# Fitting a nanobody to the toxin RelE

The target is the bacterial addiction module toxin RelE: MNPVIISTEAESDLAQAYLWYEKQVEGLGREFLLCVDACIQNIARSPKIFQKVHKNIRRALIRRFPYGIFFIERPDHIRIIAVFHASRDPSRW

The starting binder is a nanobody: QLQLVESGGGLVQAGGSMRLSCAASRNIVIYDMGWHRQAPGKQRELVAKIDIAGPTYADSVKGRFTISRDNTKNTVYLQMNSLKVEDTAVYYCAATNFLSGRTYWGQGTQVTVSS

Computed backbone of the complex, before any changes:
């Protein structure tokens, strides 16, 4: 499996979502991050099975939460570029 | 690149207290944060870490040291009480992205405990 690099923008996306979920229910942000981790492991295992949504950007949907992980595959790594709410329109990037 | 800058080290007498700070250059929410130390001639050892499940301590510092984090300030602290001469070391802040496994290190701050 190629290493996964998380962009600064995606880290910020994750932090915002985490903090929002923690404000709703204590511990919900933790559950969100665990589902993010599982999704990233699936991306690292089989990146090409995920649908391209814009140019070379693919999207993997996060289980149980209405978020998608957006990433690109590079020759030597996978880059997570954004983590957005699933209703967000990727064509407006 | 996540950058970490330690501060608060210096000279302290045995039995004294000292607080170390580690300022991160950006958000640390998805990072497991920790403090390691390296005494002269010894290997670097974990002192304390704080992850989503809470703090964990080396046996040699339990009850004397407290790790804490402030995600709104991107800062991690190590409160060191009842210091002993054997606590003398360079203390390093470490941040491990728990999603990617990548670890970043600070440059270290010297703590010297005199008897």
């Amino acid at each position: 499996m190629n290493p996964v690099i998380i962009s600064t923008e995606a880290e910020s996306d994750l932090a915002q979502a985490y903090l929002w979920y923690e404000k709703q229910v204590e511990g919900l942000g933790r559950e969100f991050l665990l589902c993010v981790d599982a999704c990233i492991q699936n991306i690292a295992r089989s990146p090409k099975i995920f649908q391209k949504v814009h140019k070379n950007i693919r999207r993997a949907l996060i289980r149980r939460f209405p978020y998608g992980i957006f990433f690109i595959e590079r020759p030597d790594h996978i880059r997570i570029i954004a983590v957005f709410h699933a209703s967000r329109d990727p064509s407006r990037w | 690149q996540l950058q970490l800058v330690e501060s608060g080290g210096g000279l302290v007498q045995a039995g004294g207290s000292m607080r170390l700070s580690c300022a991160a250059s950006r958000n640390i929410v998805i990072y497991d944060m920790g403090w390691h130390r390296q005494a002269p001639g010894k290997q670097r050892e974990l002192v304390a870490k704080i992850d989503i499940a809470g703090p964990t301590y080396a046996d040699s510092v339990k009850g004397r040291f407290t790790i804490s984090r402030d995600n709104t300030k991107n800062t991690v602290y190590l409160q060191m009480n009842s210091l002993k001469v054997e606590d003398t070391a360079v203390y390093y802040c470490a941040a491990t992205n728990f999603l990617s496994g990548r670890t970043y290190w600070g440059q270290g701050t010297q703590v010297t405990v005199s008897s």

The site on RelE spans a helical stretch from T8 to Y18, another from R30 to I40, and a strand from V4 to I6. Much of it is hydrophobic, but the target's acidic E11 makes a salt bridge with binder R26 and hydrogen bonds with binder Y31 and N97. Numbering is sequential along each chain, rather than by an antibody scheme.

Every structure and binding effect here is computed, not measured. Each variant is built on and compared with the reference, the best design so far, which is initially the starting nanobody.

## Around the target's E11

Binder Y31, in CDR1, rests against target E11 as well as hydrogen bonding to it. Is the nanobody a worse binder after Y31K than the reference is?

Yes, it is predicted to bind worse, and Y31 stays. The variant has no reliable pose, so its contacts are unknown. Lysine offers a complementary charge, but that may be a poor exchange for a ring that packs while holding a hydroxyl in place.

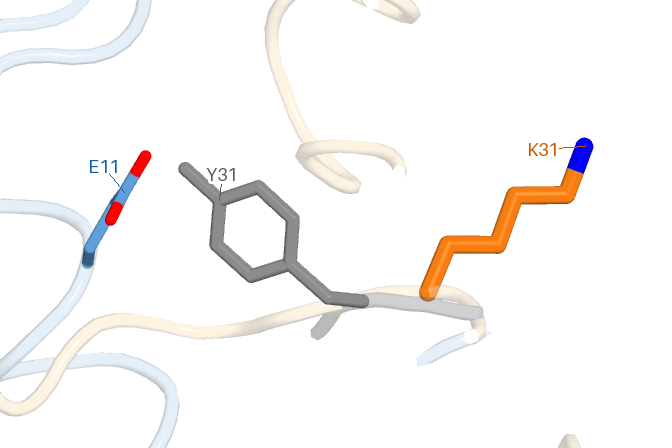
Y31K is laid onto the earlier design's pose near target E11, with the old side chain gray, the new one orange and the target blue. Throughout, dashed lines are the polar contacts of just the one model drawn; the text goes by what most predictions agree on, which may be fewer bonds.

Binder N97 hydrogen bonds to the same glutamate from CDR3. Is the interaction likely to be reinforced by N97L?

No, it is likely left about as is, and the reference stands. Leucine gives up the hydrogen bond and packs against target I6, while binder F98 gains contact with target V36. The added packing plausibly offsets the lost bond.

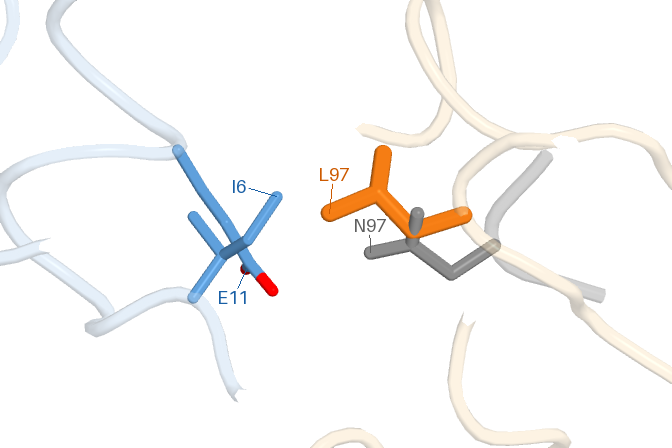
N97L is shown with target I6 and E11.

Does N97R, which puts a positive charge in place of that hydrogen-bonding asparagine, do anything to binding at all?

Yes, it weakens predicted binding, so N97 remains. No dependable pose emerges. Since leucine is tolerated, arginine may be too long, or its charge unwelcome beside the hydrophobic strand.

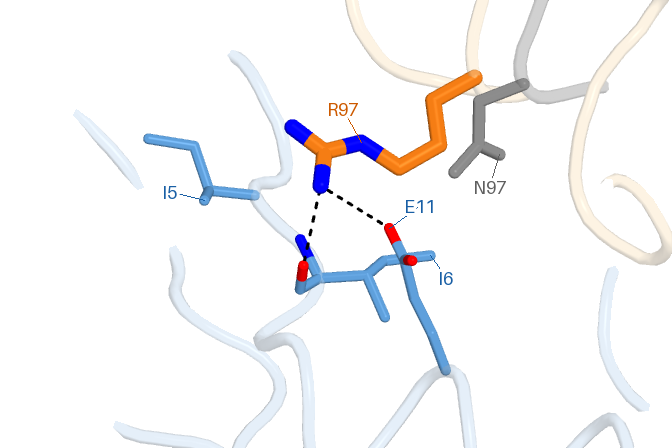
N97R is shown with target I5, I6 and E11.

## The periphery and the CDR1 face

Binder T56, in CDR2, has no steady contact with RelE. Is the nanobody a worse binder after T56D?

Yes, it is expected to bind worse, and the replacement is dropped. Its placement on the target becomes uncertain, and the contacts do not explain why.

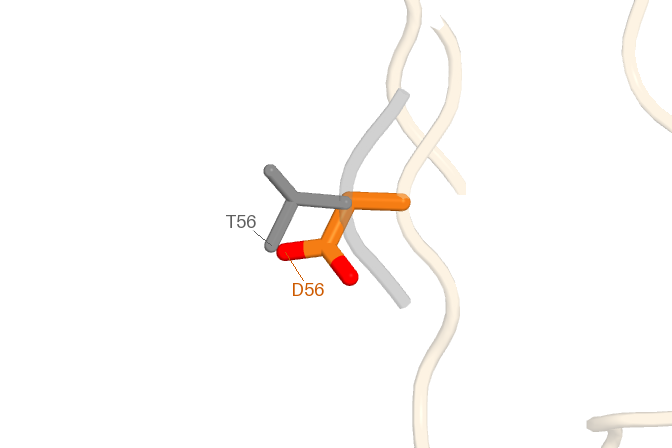
T56D is shown with no target residue close enough to draw.

In CDR1, binder R26 pairs with target E11, and binder N27 lies against target A15. Is the interaction likely to be reinforced by R26H+N27R?

No, it is likely undermined, and both original residues stay. There is no trustworthy pose to inspect. Shorter, mostly neutral histidine would probably lose the salt bridge, but either replacement could be responsible.

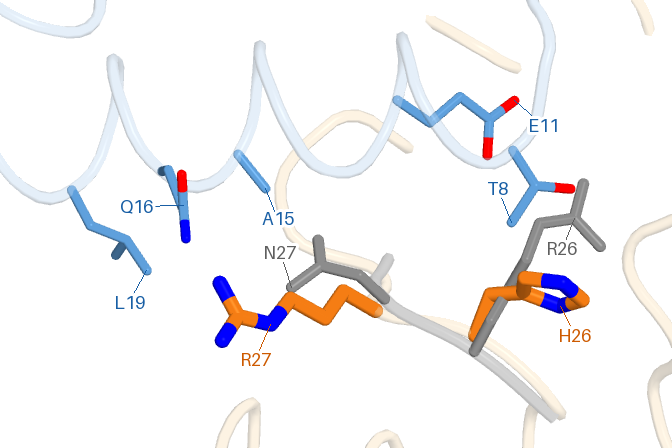
R26H+N27R is shown with target T8, E11, A15, Q16 and L19.

Return to binder Y31, with its packing and hydrogen bond to target E11. Does Y31H do anything to binding?

Yes, it weakens computed binding and is set aside, its pose unresolved. Histidine is aromatic and can hydrogen bond, but perhaps lacks tyrosine's reach.

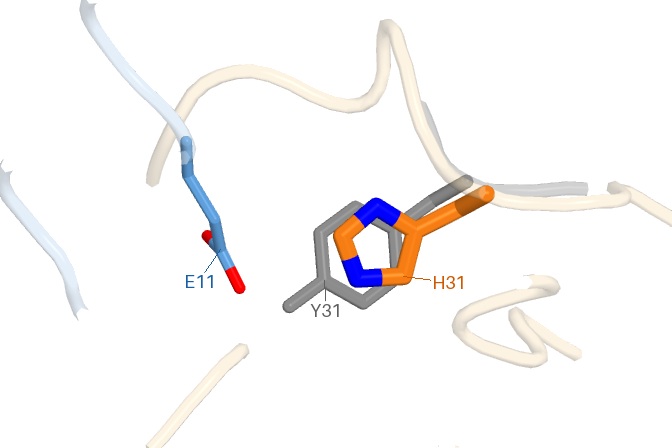
Y31H is shown with target E11.

Binder I30 nestles among target E11, L14 and L33. Does the nanobody bind worse after I30W?

Yes, it is predicted to bind far worse, so the reference holds. No convincing pose is found. The likely difficulty is size, as tryptophan's double ring may not fit where these helices meet.

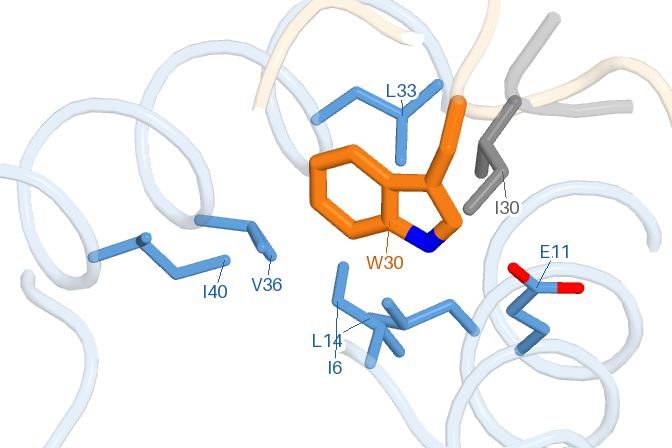
I30W is shown with target I6, E11, L14, L33, V36 and I40.

Binder N27 touches target A15, while binder S100, in CDR3, only grazes target V4. Is the interaction likely to be reinforced by N27Y+S100Y?

No, it is likely undermined, and neither replacement is kept. Either ring might crowd the interface, but the pose is uncertain and this pair cannot separate their effects.

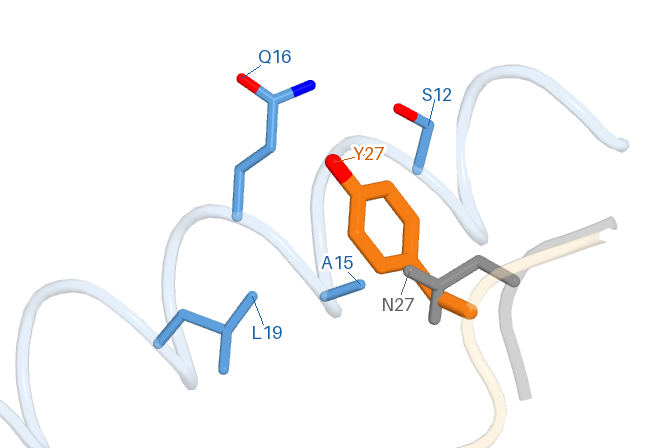
N27Y is shown with target S12, A15, Q16 and L19.

Y31T offers a hydroxyl on a short side chain where the binder's tyrosine lies against and bonds to target E11. Does it change binding at all?

Yes, it weakens modelled binding and leaves no reliable pose, so Y31 stays. With lysine, histidine and threonine all falling short, the position seems to favor tyrosine's combination of a ring and a far-reaching hydroxyl.

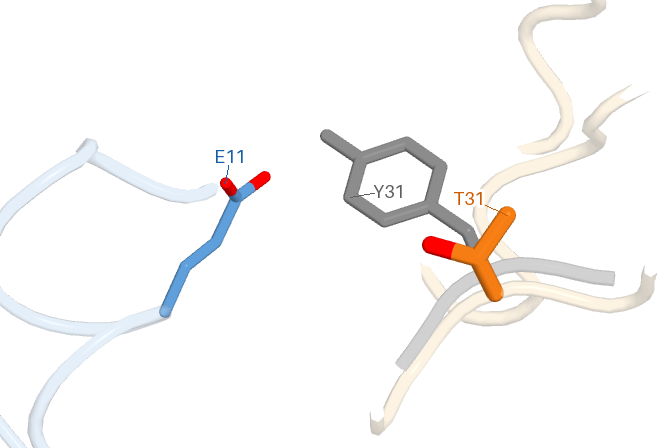
Y31T is shown with target E11.

## The R30 helix and the neighboring strand

Binder I30 contacts target E11, L14 and L33, whereas binder A53, in CDR2, has no steady partner. Is the nanobody a worse binder after I30V+A53D?

No, it is predicted to bind about the same, and the reference is unchanged. The smaller valine keeps target E11 and L14 but loses L33, while the aspartate forms a salt bridge with target R30. A loss and a gain may cancel, or both may matter little.

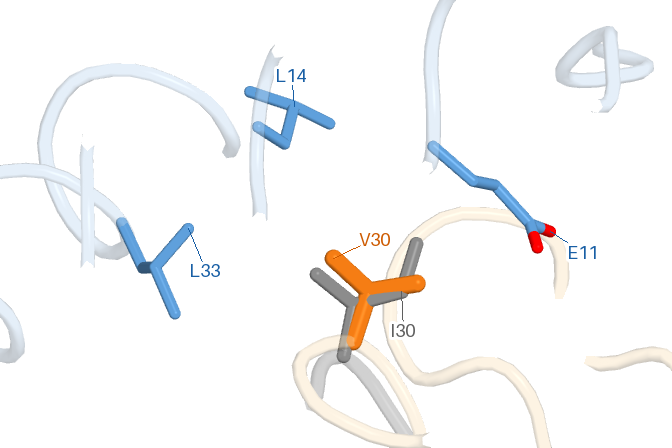
I30V is shown with target E11, L14 and L33.

Consider binder S100 on its own, just brushing target V4. Is the interaction likely to be reinforced by S100Y?

No, it is likely undermined, and serine stays. Tyrosine here is therefore unfavorable even without N27Y. The pose is unclear, but there may be too little room for a ring beside the strand.

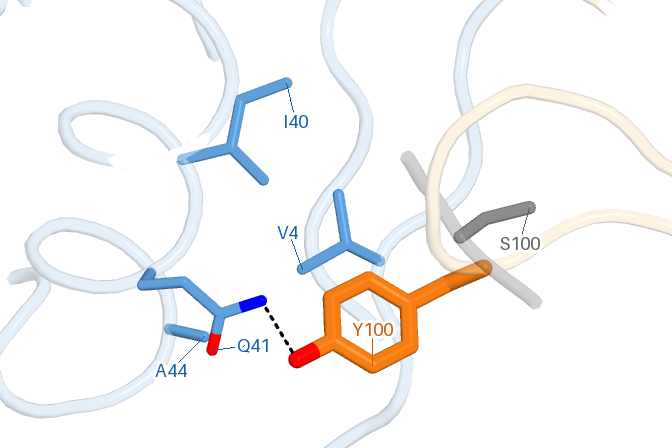
S100Y is shown with target V4, I40, Q41 and A44.

Binder I52, in CDR2, leans on target R30. Does I52L do anything to binding at all?

Yes, it strengthens predicted binding, and this variant becomes the reference. Leucine packs against target R30, L33 and L34 and makes a backbone hydrogen bond to R30, while binder I30 loses touch with target L33. Moving the side chain's branch one carbon outward apparently suits this helix better, with no change in size.

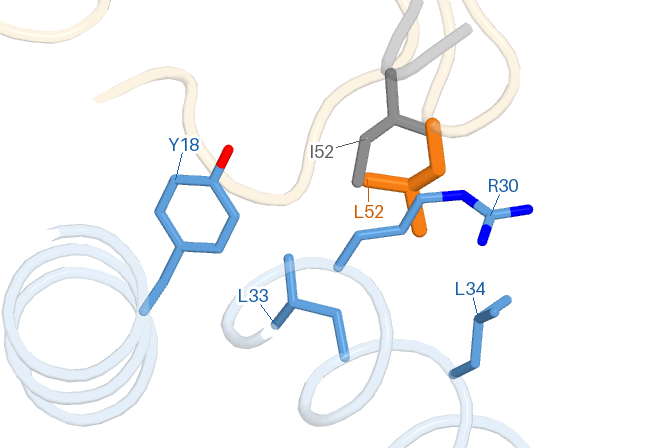
I52L is shown with target Y18, R30, L33 and L34.

Binder S100 still makes only glancing contact with target V4. Does the nanobody bind worse after S100F than the new reference does?

Yes, it is expected to bind far worse, and the replacement is discarded. No dependable pose emerges. Phenylalanine and tyrosine both fare poorly, which suggests that the trouble lies in the bulky ring they share.

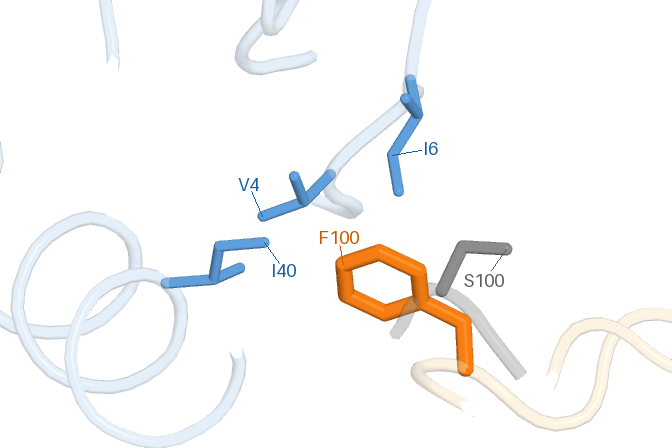
S100F is shown with target V4, I6 and I40.

In this reference, binder I30 sits against target I6, E11 and L14, and binder A53 skims target R30. Is the interaction likely to be reinforced by I30V+A53S?

Yes, it is likely reinforced, and both replacements join L52 in the reference. Valine keeps target E11 and L14 but loses I6, and serine still hardly reaches target R30. These contacts do not explain the gain. Neither replacement can take the credit alone, since the earlier I30V variant differs at both binder positions 52 and 53.

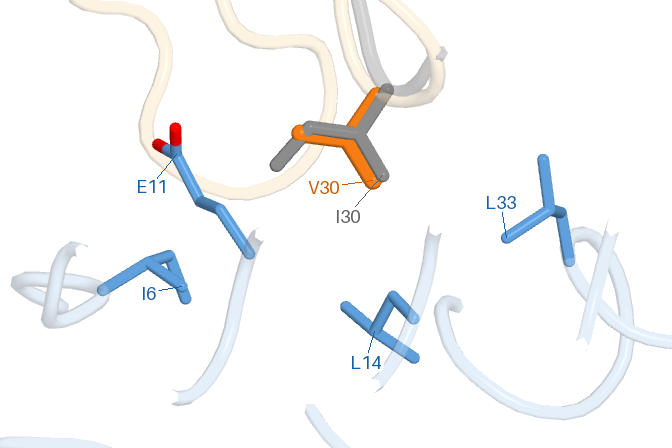
I30V is shown with target I6, E11, L14 and L33.

## Along CDR3

Binder T103 makes no lasting contact with RelE. Does T103S do anything to binding?

Yes, it strengthens computed binding and is carried into the reference. Serine has no steady target contact either, so the interface offers no explanation. Removing a methyl group might help the loop settle, but that is conjecture.

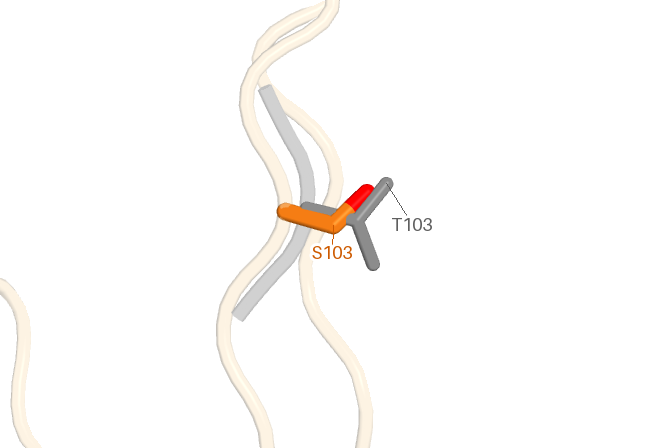
T103S is shown with no target residue close enough to draw.

Binder L99 lies against target I6, V36, D37 and I40, while binder S100 now lightly touches target V4 and I6. Is the nanobody a worse binder after L99Y+S100T?

No, it is predicted to bind better, and it becomes the reference. Tyrosine keeps leucine's packing partners and adds a hydrogen bond to the backbone of target L33. Threonine packs against target I6, perhaps because one extra methyl group fits where a ring does not. Either replacement, or both, may supply the gain.

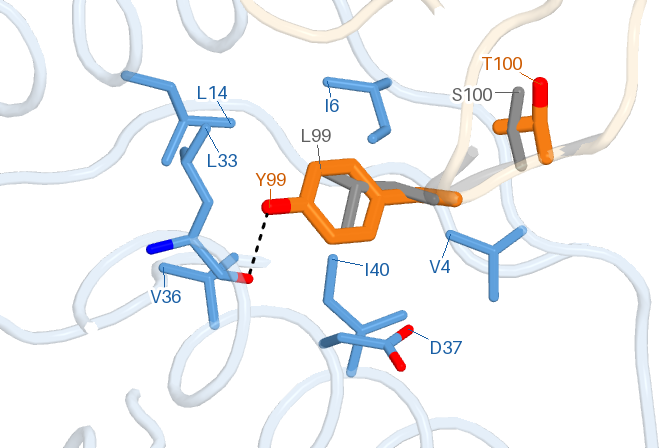
L99Y+S100T is shown with target V4, I6, L14, L33, V36, D37 and I40.

## The whole interface

The best design overall carries I30V+I52L+A53S+L99Y+S100T+T103S. It is predicted to bind far better than the starting nanobody, and its interface is modelled with confidence.

Its sequence is: QLQLVESGGGLVQAGGSMRLSCAASRNIVVYDMGWHRQAPGKQRELVAKIDLSGPTYADSVKGRFTISRDNTKNTVYLQMNSLKVEDTAVYYCAATNFYTGRSYWGQGTQVTVSS

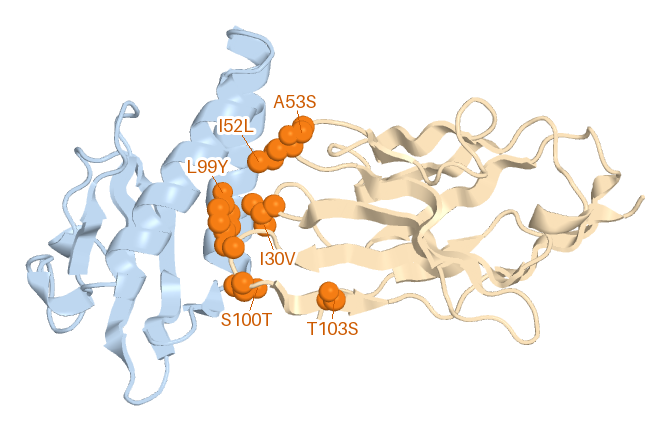
The final complex is shown with the target pale blue, the binder pale orange and the side chains that differ from the start as orange spheres.

So what does RelE want from a binder? Around target E11, the predictions favor keeping the binder's R26 salt bridge and its Y31 ring and hydroxyl. Binder position 97 accepts either asparagine for a hydrogen bond or leucine for packing. Nearby, binder N27 and V29 cover target A15, with V29 also reaching target Y18, and binder position 30 suits a compact aliphatic side chain against target L14.

Along the other helix, they favor leucine at binder position 52, against target R30, L33 and L34. They also favor binder Y99 and T100 as a pair, spanning that helix and the strand. Serines at binder positions 53 (tested together with V30) and 103 belong to the preferred design without a clear structural reason.

The predictions argue against bulky rings at binder positions 30 and 100, aspartate at 56, and the pair R26H+N27R. They also discourage lysine, histidine or threonine at 31 and arginine at 97. Even beside the target's glutamate, a positive charge appears to be no substitute for a side chain that fits.